The target is a DUF4325 domain-containing protein from Clostridium.

Target sequence: MKIEKINVLCKYSINIEKNKFIIKGDGLFSKEDAEDYIKIFQNAIKTTDVKDLILIIDNGQFRMSFPDTKSFYENVCNAYINAEFKEKYIIMPENDIAKIQIRKNADRIFDYIKVISDINVIE

Starting nanobody sequence: DVQLVESGGGLVQPGGSLRLSCAASGDISNIVLTGWYRQAPGKQRELVATIDIRGNTDYADSVKGRFTISRDNAKNTVYLQMNSLRPEDTAVYYCNALKAIRRYKAPDYWGQGTLVTVSS

Modelled complex:
Amino acid sequence: MKIEKINVLCKYSINIEKNKFIIKGDGLFSKEDAEDYIKIFQNAIKTTDVKDLILIIDNGQFRMSFPDTKSFYENVCNAYINAEFKEKYIIMPENDIAKIQIRKNADRIFDYIKVISDINVIE
Amino acid sequence: DVQLVESGGGLVQPGGSLRLSCAASGDISNIVLTGWYRQAPGKQRELVATIDIRGNTDYADSVKGRFTISRDNAKNTVYLQMNSLRPEDTAVYYCNALKAIRRYKAPDYWGQGTLVTVSS
């Protein structure tokens, strides 16, 4: 399976390779882009048997352009945490502001999802 | 290509007020988000307040009701009005501006910082 969406200032993809369910979000997400992403992710896990898959969230080049990101982070954290993947990993964004946003609004995700430096450290 | 200059920091007693200014110059087109961040000694930099081009705002919980971010487009300046200051507000305050200049690139620009000291 491969889902790819290309917008004005960002792109995101969901790709299943071997036993890995790989999410990558690059660029500058508007509120609408972020909400659209959540819907696409939720549909993908509804239509895919994920229990034997490893979730990898690649936020390396990820940014948002809107101030109040709390609602987005609450919704996406719930979706990631509640999805019954075998294991779950996240690559943190490189940008300092993106890191601050995650720490402010989504710190609890780290109780459930391990931080890795890149996809190659898995297996 | 964007320069941000903070001003308005200083020494103030608890309960006092300060107004910080962040003046933007250079190629200021396509700035989509501007904000204030602060760093106290030995701590990580944290969000204080942000404002976008539509006037939507966000604040750290610790400053809600005390601080107000605003923008004067004629002067290309973003302000932080800080009221009811507390010793824990002591930090270097930094201005940051985010540009949306091309697909998948969104560079940040930082000011040099202005020191706010709140002590009795």

All structures and binding effects here are computed rather than measured, so they may be mistaken.

Does T50L/A106D favour binding or disfavour it? In the binder, T50 grazes the target's P67, and A106 rests on its L28. The prediction disfavours it, so the starting nanobody remains the working design. L50 packs against target M64 and P67, while D106 trades the L28 contact for a backbone hydrogen bond to target R63. Placing a charge beside a leucine may cost more than the new packing returns.

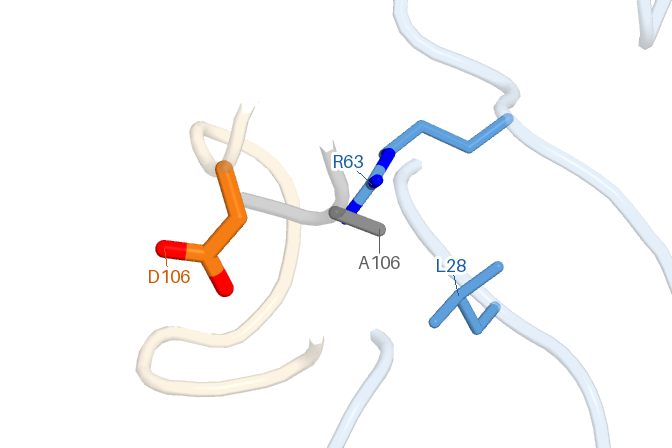
A106D beside target L28 and R63, with the old side chain in grey, the new one in orange and target residues in blue. In every panel, a dashed line is a polar contact in that particular model; only those that persist from model to model count as bonds in the text.

Is D52L/L98T beneficial, detrimental or neutral? D52 in the binder's CDR2 loop touches target P67, and L98 in CDR3 lies against target R63. It is predicted to be detrimental. The binder shifts, L52 finds no lasting partner, and T98 only brushes target L28 and R63. Both positions lose packing, which probably explains the setback.

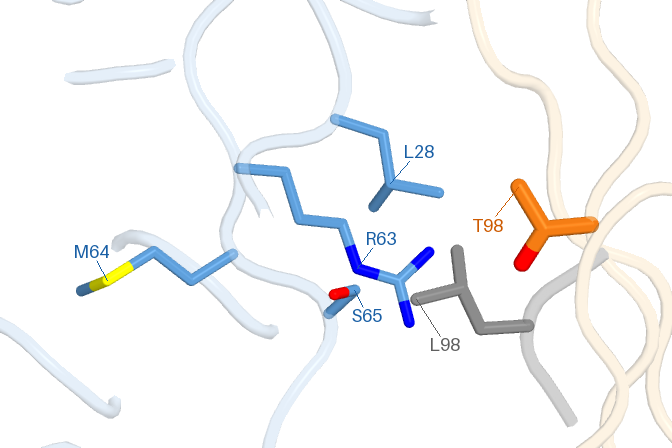
L98T with target L28, R63, M64 and S65.

What is the effect of D58N/N96G on binding? Binder D58 touches target P67 and the like-charged D68 and forms a salt bridge with target K104, while binder N96 meets target I97. The predicted effect is strongly negative. No reliable binding arrangement emerges, so the cause is uncertain. Asparagine cannot keep the salt bridge, and glycine may loosen the base of CDR3.

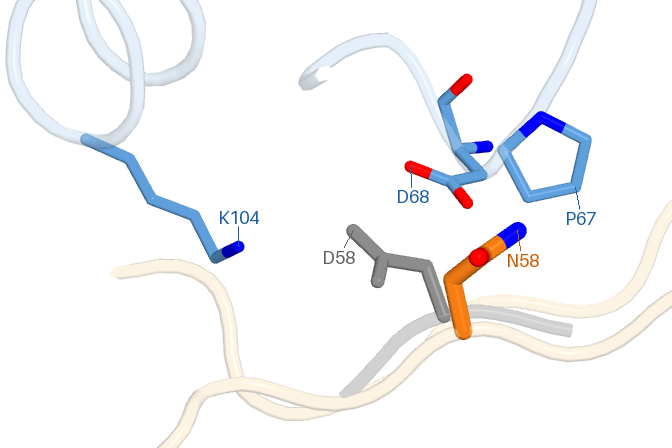
D58N overlaid on the working design's pose, near target P67, D68 and K104.

Does L33A/R103P help or hurt? L33 in CDR1 sits against target P67, and the binder's R103 has no consistent contact. It hurts badly in the prediction, which cannot place the binder with confidence. Alanine may leave a gap at the interface, or proline may bend CDR3 out of shape.

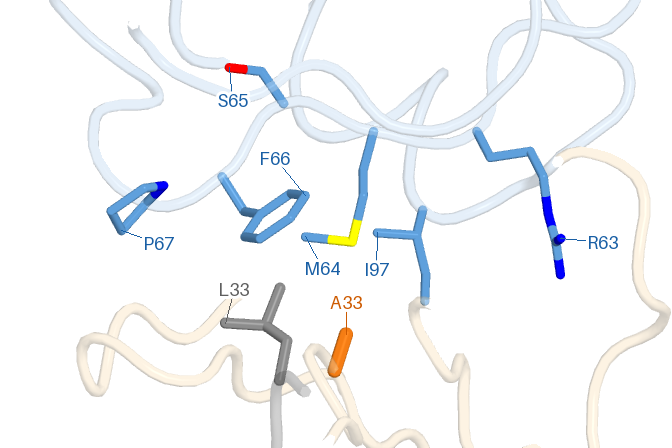
L33A with target R63 to P67 and I97.

Which word fits Y104F/P107R: beneficial, detrimental or neutral? Both sites are in CDR3, where Y104 lies across target L9, C10 and K11 and P107 has no regular partner. Beneficial, by prediction, and this becomes the working design. F104 keeps those contacts, reaches target I6 and forms backbone-to-backbone hydrogen bonds with target L9 and G27. Losing the hydroxyl plausibly lets the ring settle further into a largely nonpolar site. R107 makes no steady contact, though it could contribute through loop shape.

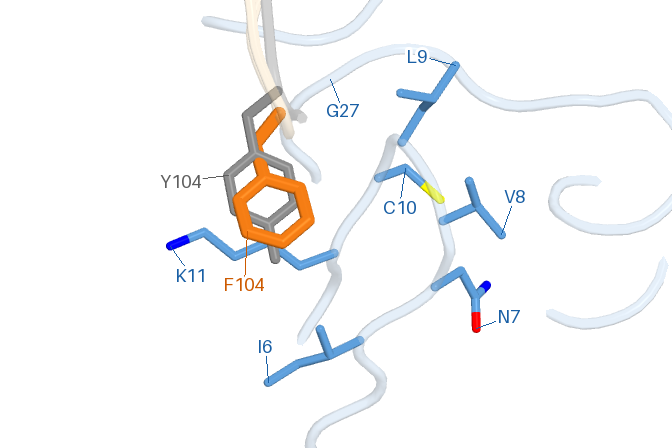
Y104F among target I6 to K11 and G27.

What does R103V/F104Y do to binding? The binder's R103 now hydrogen-bonds to the backbone of target N7 and V8, and its F104 sits against target I6 and L9 to K11. Negative, as modelled. V103 loses the hydrogen bonds, and Y104 gives up target I6 and the backbone pairing. This fits a preference for phenylalanine, although the missing arginine may matter too.

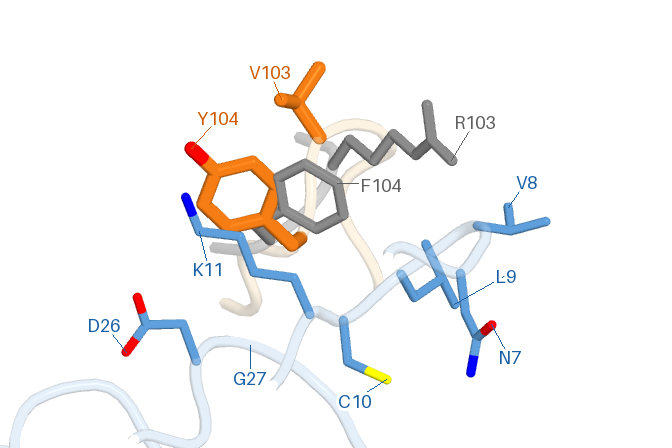
F104Y and R103V near target N7 to K11, D26 and G27.

Is binding favoured or disfavoured by L33F/T57I? Binder L33 contacts target F66 and P67, and binder T57 just skims that proline. Predicted binding is heavily disfavoured. F33 lies against target R63, S65 and F66, while I57 holds nothing. Elsewhere, binder D52 leaves target P67 and binder F104 loses its hydrogen bond to target L9, suggesting that the bulky ring disturbs the wider fit.

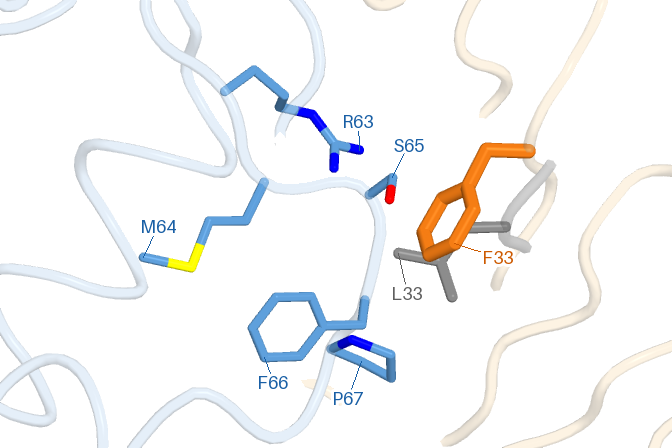
L33F alongside target R63 to P67.

Would you call A100L/A106V beneficial, detrimental or neutral? Both CDR3 alanines meet target L28, A100 only faintly. The computed answer is beneficial, and the pair joins the working design. L100 reaches target L9, and V106 covers target L28 and R63. The binder also repositions: its V32 meets target L9, its Y37 hydrogen-bonds to target R63, and its L33 moves from target F66 and P67 to S65. Larger nonpolar side chains seem to suit the target's two leucines, though neither mutation can be credited alone.

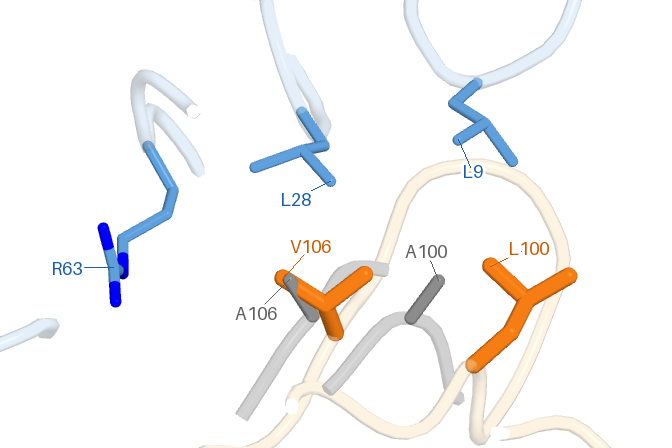
A106V and A100L with target L9, L28 and R63.

How does N96R/F104M affect binding? Binder N96 now only grazes target R63, while binder F104 nestles among target I6, L9, C10, K11 and D26 and bonds to the backbone of G27. Very negatively, according to the prediction, which yields no convincing complex. Flexible methionine may be a poor substitute for a flat ring, and the new arginine could crowd or repel target R63.

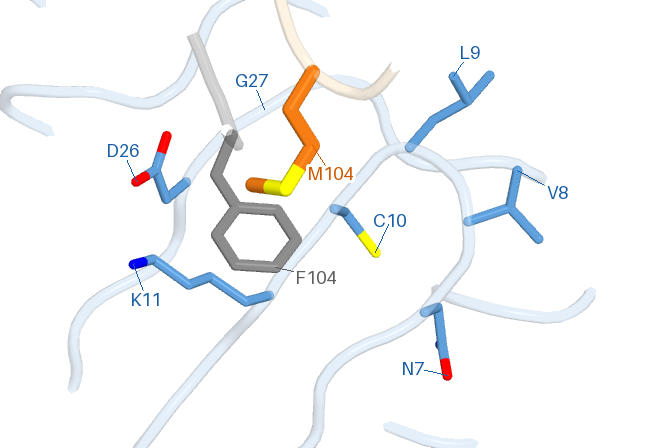
F104M with target N7 to K11, D26 and G27.

Does D58Y/V106E work for binding or against it? Binder D58 leans on target P67, and binder V106 on target L28 and R63. It is expected to work strongly against it, and the binder's placement becomes uncertain. Glutamate might look like a partner for R63, but, as with the earlier aspartate, a charge may be unwelcome beside L28. The bulky tyrosine could also be responsible.

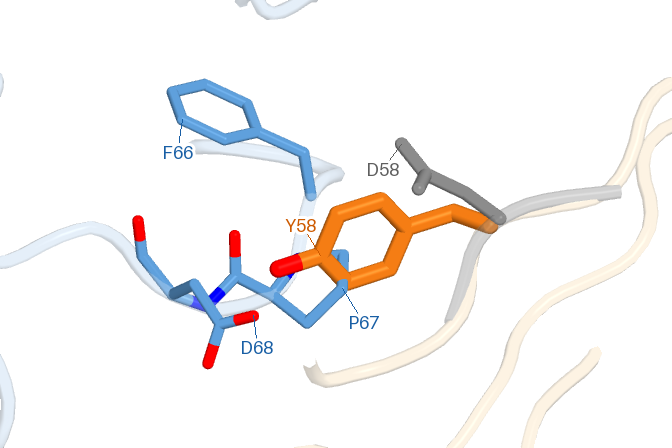
D58Y overlaid on the working design's pose, beside target F66, P67 and D68.

Is Y59H/L98V a gain, a loss or neither? Binder Y59 lightly touches target P67 and D68, and binder L98 presses against target L28 and R63. It is a predicted gain, and both mutations are carried forward. H59 stays as peripheral as the tyrosine was. V98 keeps L28 but releases R63, and binder L33 now reaches L28 as well. The shorter valine may let the loops close around that target leucine, although its effect cannot be separated from the histidine's.

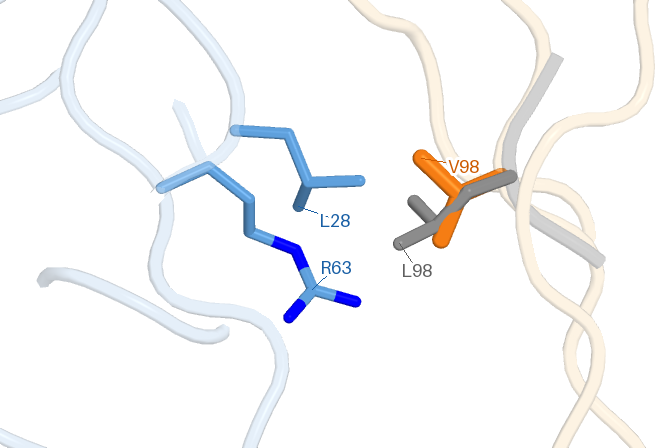
L98V next to target L28 and R63.

What effect does V32I/L33R have? In CDR1, V32 touches target L9, and L33 spans target L28 and S65. The modelled effect is negative. I32 adds a contact with L28, while R33 retains only S65. A long, positively charged side chain is probably a poor match for this leucine-rich patch.

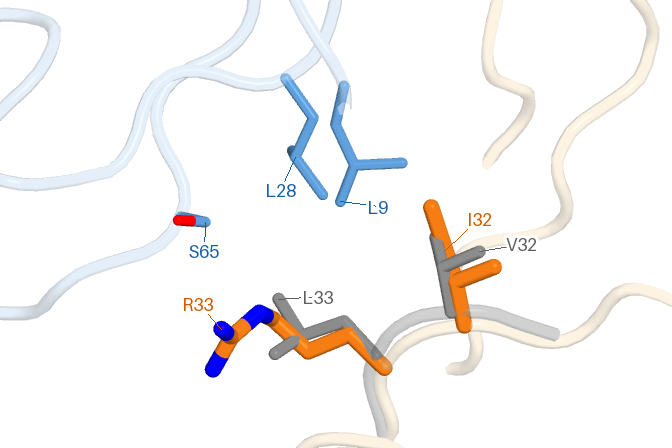
L33R and V32I with target L9, L28 and S65.

Does N96Y/D108E strengthen binding or weaken it? Binder N96 hardly meets target R63, whereas binder D108 forms a salt bridge with it and a hydrogen bond with target N95. Predicted binding weakens sharply. E108 keeps both interactions and Y96 finds no stable contact, but binder Y37 loses its hydrogen bond to R63, and some packing against target L9 and L28 disappears. Extra bulk at either position may push the surrounding contacts apart.

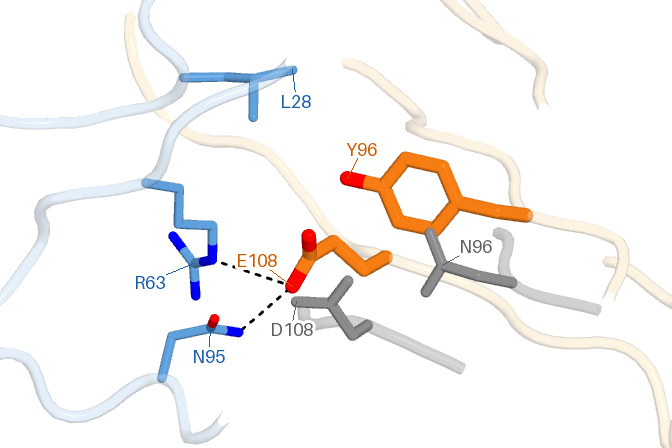
D108E and N96Y near target L28, R63 and N95.

Is L33Q/K105R best described as beneficial, detrimental or neutral? Binder L33 rests on target L28 and S65, and binder K105 on target Q61. Roughly neutral, the prediction suggests, so the working design is unchanged. Q33 keeps only S65, while R105 adds a hydrogen bond to Q61. A small loss and a small gain may cancel, or neither may matter much.

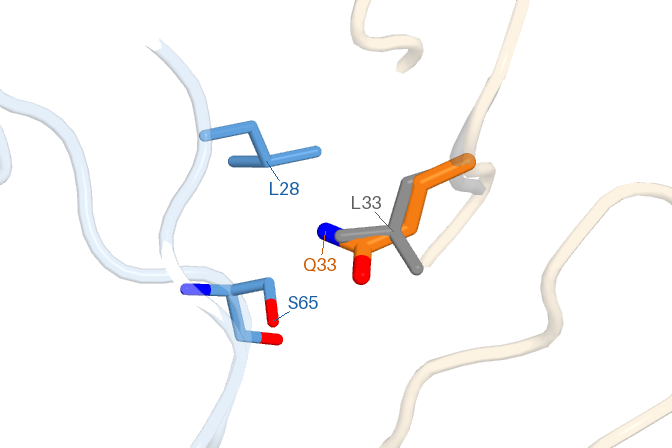
L33Q beside target L28 and S65.

What happens to binding with L100P/V106T? In the working design, L100 now just brushes target L9, and V106 sits against target R63. The computed effect is strongly negative. P100 packs against L9 and T106 against target L28, which binder V98 no longer holds. These modest changes do not explain so large a drop, though proline may strain the loop and threonine's hydroxyl may suit the site poorly.

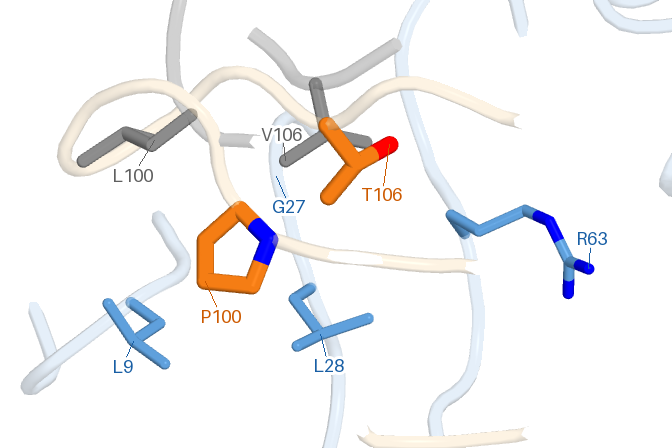
V106T and L100P with target L9, G27, L28 and R63.

Does V98A/L100V favour binding or disfavour it? Binder V98 contacts target L28, and binder L100 sits at the edge of target L9. The prediction disfavours it. A98 loses L28 and scarcely reaches target R63, V100 remains marginal, and binder V106 comes away from R63. A new salt bridge from binder K105 to target E94 apparently fails to compensate. Alanine is probably too small to fill position 98.

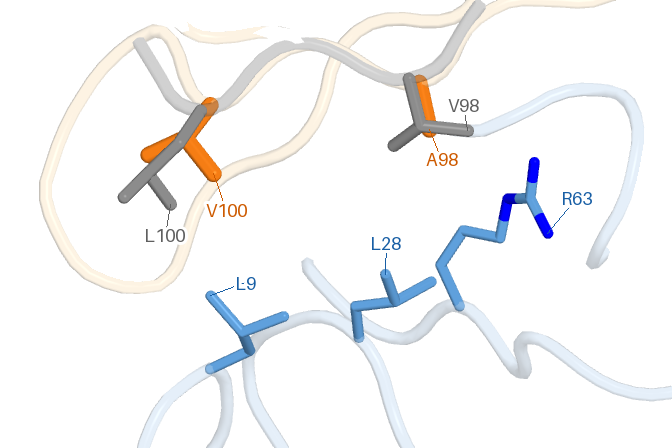
V98A and L100V with target L9, L28 and R63.

The best design overall carries Y59H/L98V/A100L/Y104F/A106V/P107R and is predicted to be a far better binder than the starting nanobody.

Final sequence: DVQLVESGGGLVQPGGSLRLSCAASGDISNIVLTGWYRQAPGKQRELVATIDIRGNTDHADSVKGRFTISRDNAKNTVYLQMNSLRPEDTAVYYCNAVKLIRRFKVRDYWGQGTLVTVSS

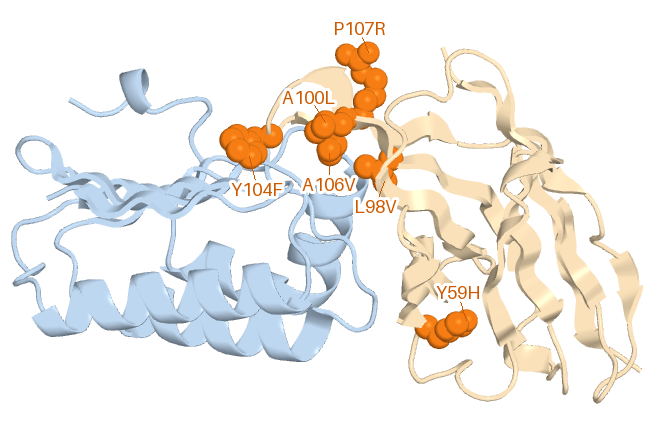
The final complex, with the target in pale blue, the binder in pale orange and the mutated side chains as orange spheres.

So what does this target want from a binder? The predictions favour a CDR3 with well-fitted nonpolar side chains. Phenylalanine at 104 lies against target I6, L9, C10, K11 and D26, with its backbone bonded to G27. Valines at 98 and 106 cover target L28 and R63, with leucine at 100 near target L9. CDR1 completes this patch, placing V32 on target L9 and L33 on target L28 and S65.

The polar anchor is target R63, held by a salt bridge from binder D108 and a hydrogen bond from binder Y37, with D108 also bonding to target N95. Around it, binder Y37 and W110 cover target I97, binder L47 meets target F66 and P67, and binder D58 touches P67.

Because mutations came in pairs, the warnings are inferences. The predictions disfavour variants with acidic or polar residues at binder position 106, alanine or threonine at 98, proline at 100 or 103, or replacements for D58, N96 or F104. Position 33 seems to need a medium-sized, uncharged side chain, since glutamine is tolerated while variants with alanine, phenylalanine or arginine fall behind. Above all, the predictions favour snug nonpolar packing around target L9 and L28 that leaves the polar contacts to R63 intact.